The starting design is a 74-residue minibinder that sits against a strand and an adjacent helix of its target, a peptidase. All structures and binding effects described here, however plausible, are computed and have not been measured.

Target sequence: MTCIAVVKHEDKIYMAGDRGASDDGTILALDAPKVWKIGPYLIGYAGSMDGERIRFNFKPTAPNIKDTDKFMQTRFIKELKEFYNEFWVDTSKDGDLGLIIAVRGEIYEHSSGDMSLSKYMLPYLAMGSGAEYAYGVLYATDKQKNARNRVVQAVNAAIKFNPSCMGPVDIVSL

Starting binder sequence: MKIERDENGNITIIAETEKMLFIAKVAPDAEGIETALVQIIDKKTGKLEMSPYKYEADEEEAIEAIEEDIEDYG

The predicted pose of the binder on its target:
Amino acid sequence: MTCIAVVKHEDKIYMAGDRGASDDGTILALDAPKVWKIGPYLIGYAGSMDGERIRFNFKPTAPNIKDTDKFMQTRFIKELKEFYNEFWVDTSKDGDLGLIIAVRGEIYEHSSGDMSLSKYMLPYLAMGSGAEYAYGVLYATDKQKNARNRVVQAVNAAIKFNPSCMGPVDIVSL
Amino acid sequence: MKIERDENGNITIIAETEKMLFIAKVAPDAEGIETALVQIIDKKTGKLEMSPYKYEADEEEAIEAIEEDIEDYG
């Protein structure tokens, strides 16, 4: 159970995540982040898969063509599928995994069940069981200039009200 | 604002307003990356105003970020 929030503001992207892990009514804080930076990317994960496997082993190629969307829909998604195959990641619909990926000022949402990679017209995105709390905050804070504090508030709202989310909040940026 | 240093060079930034106490601890994380862990405490209740949060920052970046937090939350 998870809350990931990301905001694009001017030339910066901030991504935040909680640390909650729930096990049959018990919630504990993971000793590992759900959001991280790798090369030119920020990555946040939600789902049943161990995020540490992704964090340590998935090393995507930096975009090397001008068209970022094209790179993401060709080379990046192929590398991601190869990683899932290599590291025994269950990509069936029952083991569905979500990623938020930020690169070159763009934000993408990925679902492993159909290997989708979507870009939306909003300058923010949220994911996980806490996403609805985060979206409410991001909507309400649209005019707040400090984008780091927008994502902190969004994830904190999920932690406050969603029993499946727990701090501390990790923040990464580009 | 008050800055305390320990024997390893790690710092604690302490700031306050009439309503809030801000504490940021700057130290390397498990991978050696300098990281600020921030706590904001409501002075009336003695409780955290929100869940602690952390980000990569050196001393100067953490000071600047706390000044921004005071502007937003103080």

Binder Pro52 and Lys54 pair backbone to backbone with the target strand at Val169 and Ile171, while binder Tyr53 rests against those residues and target Val152. The binder helix presents Glu68, Asp69 and Asp72 to a polar patch formed by target Asn146, Arg148 and Asn149. Each variant makes replacements in the best binder so far, called the incumbent.

## Variant 1: S51M, E68D

Binder Ser51 touches target Ile159 and hydrogen-bonds through its backbone to target Asn156, while binder Glu68 engages target Asn146 and Arg148. Computed binding goes down sharply with these replacements, and no reliable placement emerges. Methionine may crowd the loop, or the shorter aspartate may fall short of its partners.

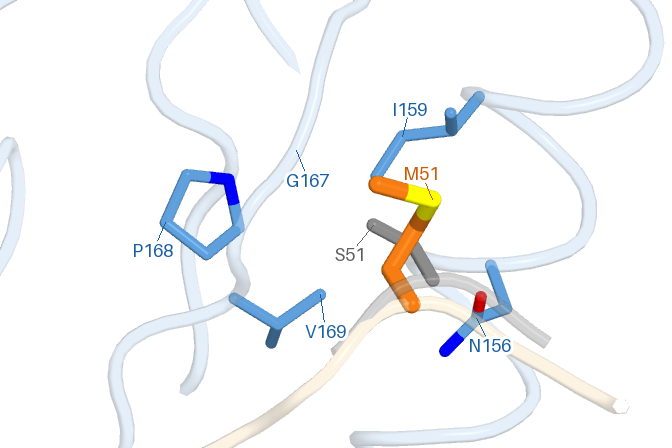
S51M near target Asn156 and Ile159, with the old side chain gray, the new one orange and target residues blue. Throughout, dashed lines are the polar contacts of just the one model drawn; the text counts only contacts that most of the models share.

## Variant 2: Y53M, A65E

Binder Tyr53 covers target Val152, Val169 and Ile171, and the backbone of binder Ala65 hydrogen-bonds to target Arg148. The variant is predicted to bind more weakly. Glu65 forms a salt bridge with Arg148, but binder Glu68 loses its own, and Met53 no longer reaches Val169. The new acid may simply displace an existing partner.

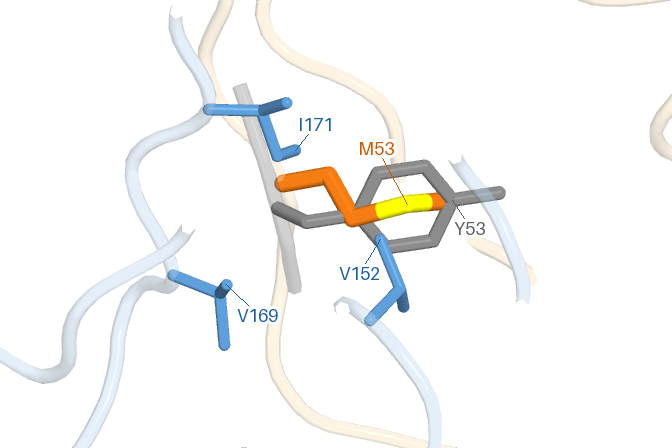
Y53M beside target Val152, Val169 and Ile171.

## Variant 3: E31S, P52E, E61S

In the binder, Glu31 forms a salt bridge with target Arg55, Pro52 pairs with the backbone of target Val169, and Glu61 has no lasting contact. The result is a predicted loss. The binder sits differently, with Glu52 against target Arg148 and Ile171 and neither serine engaged. Removing the rigid proline and adding a charge may encourage this shift.

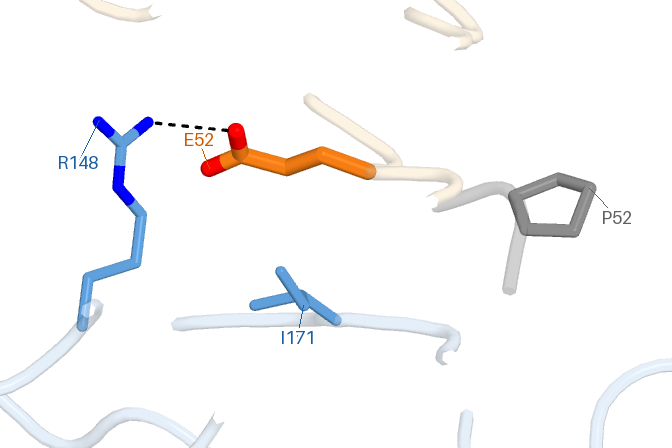
P52E near target Arg148 and Ile171, with the incumbent superimposed on the variant's pose.

## Variant 4: K54Y, E68V

Binder Lys54 lies near the like charge of target Arg19, whereas binder Glu68 complements target Arg148 and hydrogen-bonds to target Asn146. The modelled interaction gets weaker. Tyr54 keeps the strand pairing and touches target Pro168, while Val68 merely rests against Asn146. Losing the glutamate's polar contacts probably outweighs any relief of repulsion.

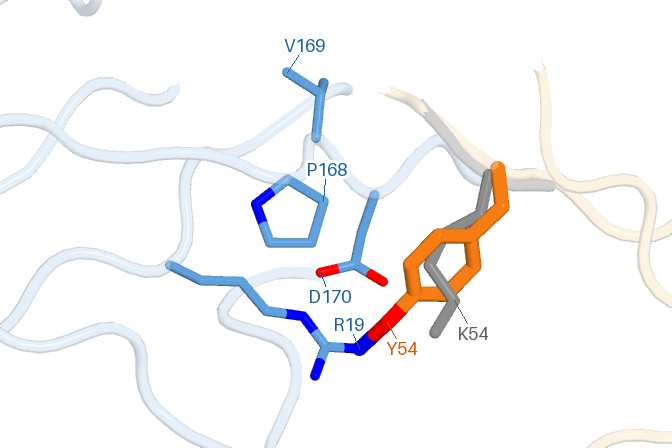
K54Y among target Arg19, Pro168, Val169 and Asp170.

## Variant 5: M50W, Y53E

Binder Met50 leans on target Asn156, and binder Tyr53 occupies the hydrophobic patch around target Val152. This pair underperforms badly in silico, leaving the binding mode uncertain. Burying a carboxylate against nonpolar side chains is likely costly, although the bulky tryptophan could also contribute.

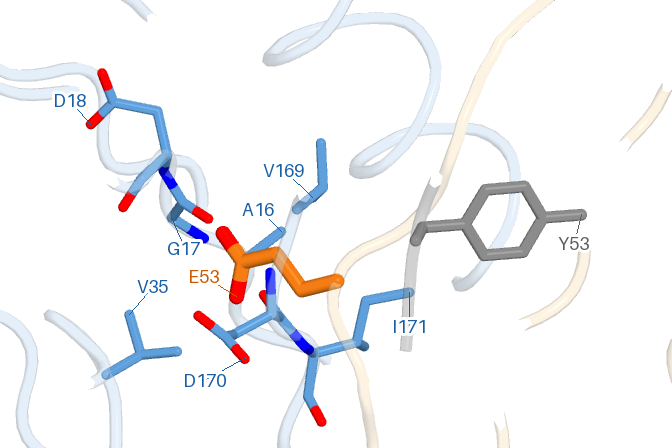
Y53E superimposed on the incumbent's pose, near target Val169, Asp170 and Ile171.

## Variant 6: E68S, D72S

Binder Glu68 and Asp72 both hydrogen-bond to target Asn146 and also engage target Arg148 and Asn149, respectively. A large predicted loss follows, with no dependable arrangement of the complex. Serines are plausibly too short to maintain this network, and they offer the arginine no countercharge.

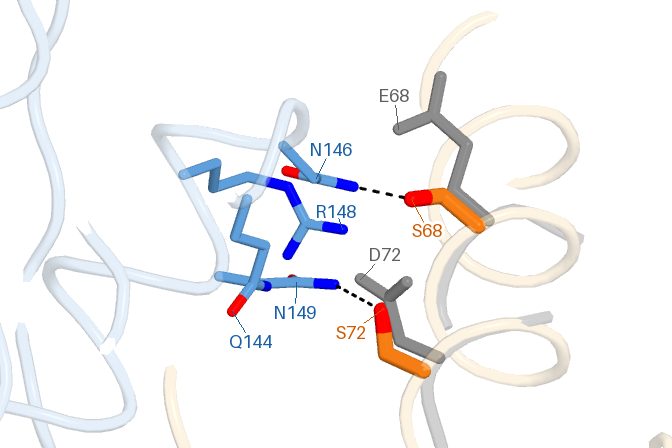
E68S and D72S facing target Asn146, Arg148 and Asn149.

## Variant 7: S51Y, Y53F, K54W

Binder Ser51 adjoins target Ile159, while binder Tyr53 and Lys54 lie along target Val169 and Ile171. The modelled interaction gets much weaker, and the new contacts cannot be assigned. Large rings at binder positions 51 and 54 may obstruct strand pairing; the effect of removing the tyrosine hydroxyl is not isolated.

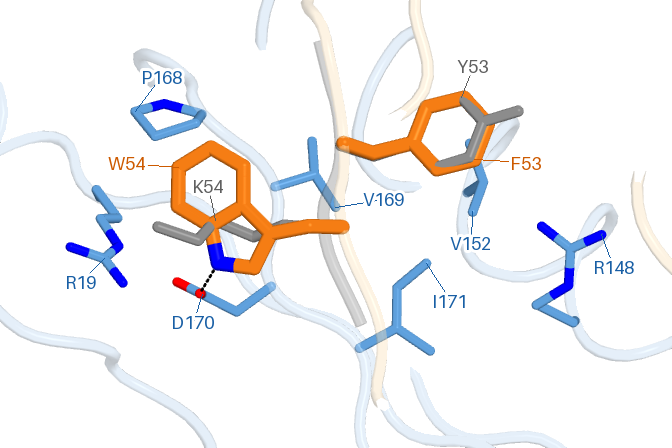
K54W and Y53F with target Arg19, Arg148, Val152 and Pro168 through Ile171.

## Variant 8: Y53R, E68A, D69S

Binder Tyr53 supplies hydrophobic contact, and binder Glu68 and Asp69 form salt bridges with target Arg148. Computed binding falls steeply, and the binder finds no well-defined position. Removing these acids while adding a positive charge probably makes a poor match for the surface around Arg148.

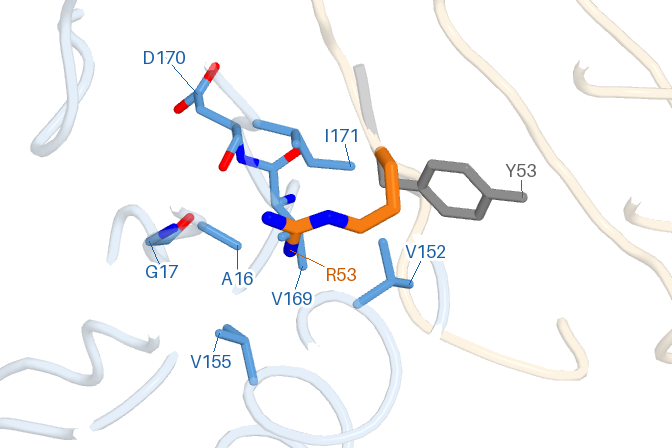
Y53R superimposed on the incumbent's pose, near target Val152, Val169 and Ile171.

## Variant 9: S51A, Y55F, D72L

Binder Ser51 and Tyr55 touch target Ile159 and Ile171, respectively, and binder Asp72 hydrogen-bonds to target Asn146 and Asn149. The variant is predicted to bind more tightly and becomes the incumbent. Ala51 keeps the backbone bond to target Asn156, Phe55 adds contact with target Arg148, and Leu72 rests on Asn149. Binder Tyr53 gains a hydrogen bond to Arg148. Added nonpolar contact may offset the hydrogen bonds lost along the binder helix, but no single replacement can be credited.

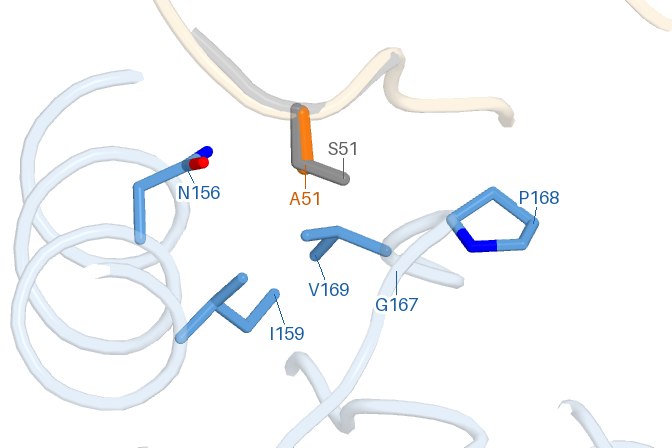
S51A beside target Asn156, Ile159 and Val169.

## Variant 10: E31D, K54H

Binder Glu31 pairs with target Arg55, and binder Lys54 now touches target Asp170. Computed binding goes down. His54 preserves the strand pairing and hydrogen-bonds to Asp170, but Asp31 makes no persistent contact. The shorter acid's apparent failure to reach Arg55 is one possible cause.

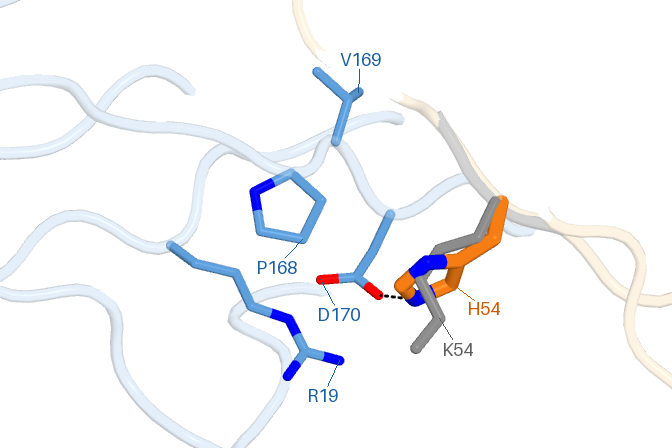
K54H among target Arg19, Pro168, Val169 and Asp170.

## Variant 11: N8D, A51D

Binder Asn8 has no regular target partner, while the backbone of binder Ala51 bonds to target Asn156. The predicted loss is large, and no trustworthy placement results. Asp51 is the likelier cause, since it would bring a charge close to hydrophobic target Ile159.

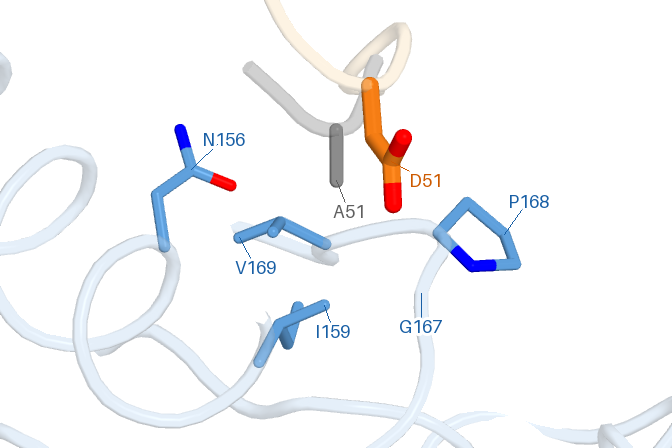
A51D near target Asn156, Ile159 and Val169.

## Variant 12: K54R, A65F

Binder Lys54 touches target Asp170 without forming a salt bridge, and binder Ala65 only grazes target Arg148. The modelled interaction gets stronger, and both replacements carry forward. Arg54 forms that salt bridge despite remaining near target Arg19, and Phe65 lies against Arg148. Binder Phe55 also extends to target Tyr14, Val172 and Ser173. Better charge pairing and broader packing may both contribute.

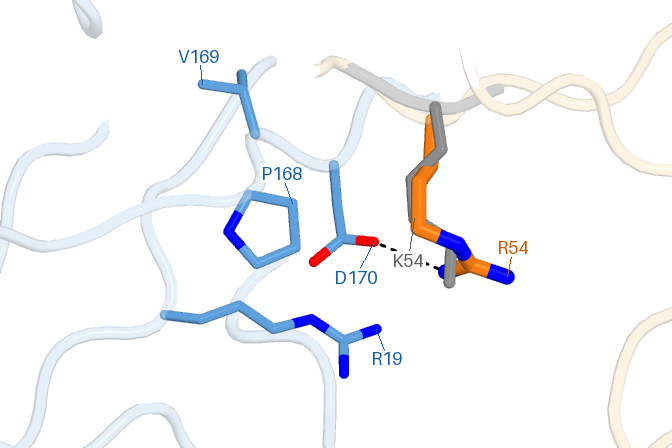
K54R among target Arg19, Pro168, Val169 and Asp170.

## Variant 13: F55L, D69W

Binder Phe55 contacts target Tyr14, Arg148 and Ile171 through Ser173, while binder Asp69 pairs with the charge of Arg148. The variant is predicted to bind far more weakly, and its orientation is unresolved. Either the smaller leucine or the exchange of an acid for a bulky ring could be responsible.

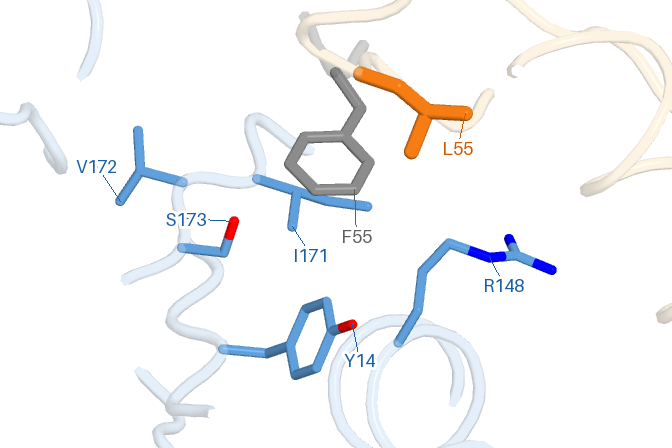
F55L superimposed on the incumbent's pose, near target Tyr14, Arg148 and Ile171.

## Variant 14: A51T, P52M

Binder Ala51 and Pro52 make backbone hydrogen bonds to target Asn156 and Val169, respectively. Computed binding drops markedly. The binder is repositioned, with Thr51 pairing with target Val169 and Ile171, and Met52 meeting target Tyr14, Arg148 and Ile171. This suggests a slipped strand register, which alanine and proline may help prevent.

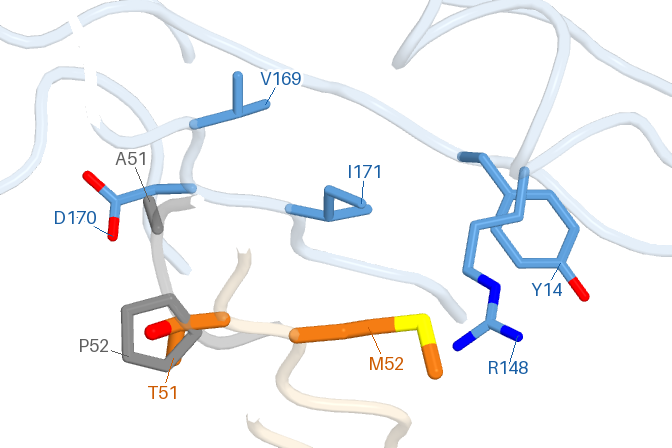
A51T and P52M near target Tyr14, Arg148, Val169 and Ile171, with the incumbent superimposed on the variant's pose.

## Variant 15: F55L, F65L

Both binder phenylalanines touch target Arg148, and Phe55 also spans target Tyr14 and Ile171 through Ser173. The leucines bring a predicted gain, making this the incumbent. Leu55 retains only Ile171, Leu65 stays on Arg148, and binder Tyr53 now lies against that arginine too. Smaller neighbours may let the tyrosine settle, though the contacts do not fully explain the gain. Tolerance of F55L here points to D69W as the likelier problem in variant 13.

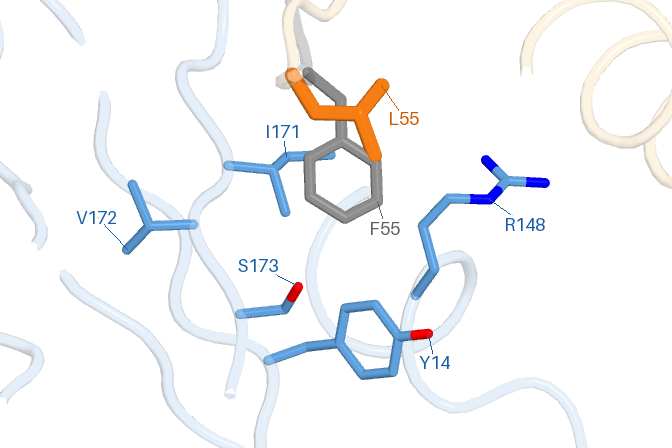
F55L beside target Tyr14, Arg148 and Ile171 through Ser173.

## Variant 16: Y53V, D69E

Binder Tyr53 hydrogen-bonds to target Arg148 and nestles against it and target Val152 and Ile171; binder Asp69 forms a salt bridge with the same arginine. The variant greatly underperforms in silico. Glu69 keeps the bridge, but Val53 reaches only Val152 and Ile171, and binder Tyr73 loses its packing against target Asn149. Loss of the tyrosine's reach seems the likelier cause.

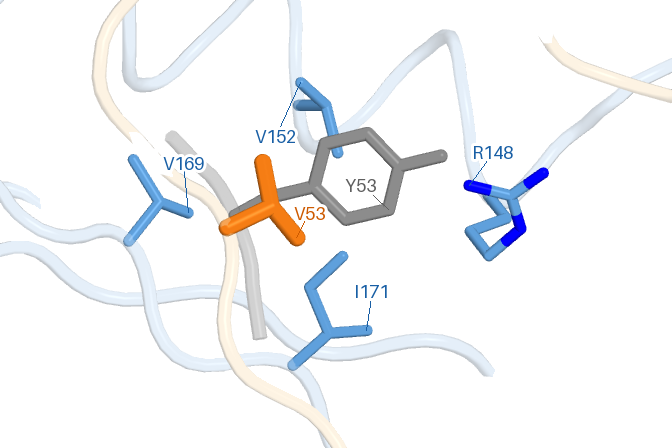
Y53V among target Arg148, Val152, Val169 and Ile171.

## Variant 17: L55G, E68R, D69E

Binder Leu55 covers target Ile171, while binder Glu68 and Asp69 pair with target Arg148. The modelled interaction becomes far weaker, with no credible bound arrangement. Arg68 probably repels the target arginine, and glycine may loosen the binder strand as well as removing its side-chain contact.

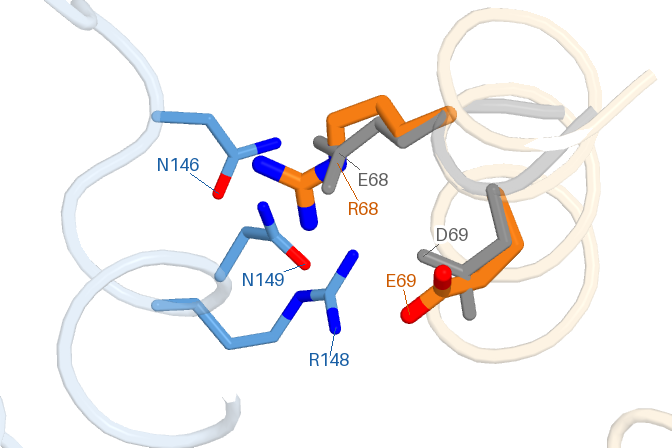
E68R and D69E superimposed on the incumbent's pose, facing target Asn146, Arg148 and Asn149.

## Variant 18: Y53I, E68S

Binder Tyr53 and Glu68 both hold target Arg148, alongside their respective contacts with the hydrophobic patch and target Asn146. Replacing them gives a large predicted loss. Ile53 still touches target Val152 and Ile171, and Ser68 still bonds to Asn146, but neither engages Arg148. Binder Tyr73 again loses its packing against target Asn149. A reduced hold on the arginine plausibly explains the result.

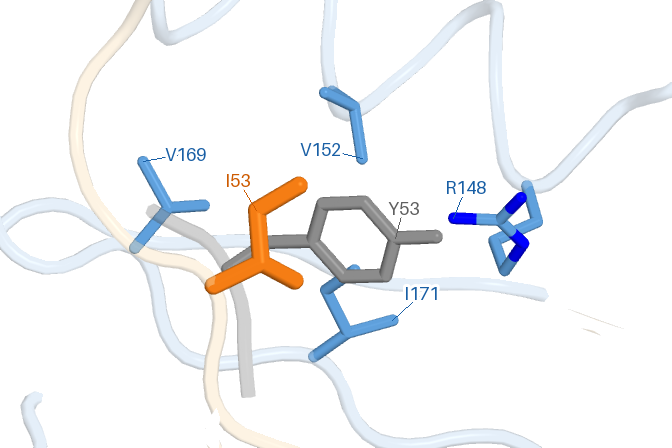
Y53I among target Arg148, Val152, Val169 and Ile171.

## Final design and target preferences

Variant 15 is the best overall. It carries S51A, K54R, Y55L, A65L and D72L, has a confidently modelled interface, and is predicted to bind much more tightly than the starting design.

Final binder sequence: MKIERDENGNITIIAETEKMLFIAKVAPDAEGIETALVQIIDKKTGKLEMAPYRLEADEEEAIELIEEDIELYG

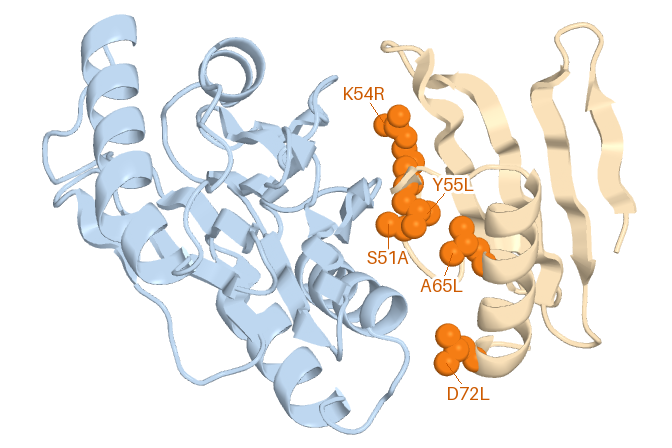
The final complex, with the target pale blue, the binder pale orange and side chains that differ from the start as orange spheres.

The predictions favor a binder that pairs its backbone with target Val169 and Ile171 while surrounding target Arg148 with acids and nonpolar surface. Along the binder's loop and strand, this means a small residue at 51, proline at 52, tyrosine at 53 to link the hydrophobic patch to Arg148, arginine at 54 to reach target Asp170, and a hydrophobic residue at 55. On the binder helix, they favor Glu68 and Asp69 flanked by leucines at 65 and 72, with Tyr73 hydrogen-bonding to target Asn149 and Gln153. Binder Glu31 adds a salt bridge to target Arg55.

Because replacements are always tested in combination, these preferences remain inferences. The predictions disfavor bulk or charge at binder position 51, replacing Pro52 or Tyr53, shortening Glu31 or Glu68, and removing or reversing the negative charge that faces target Arg148.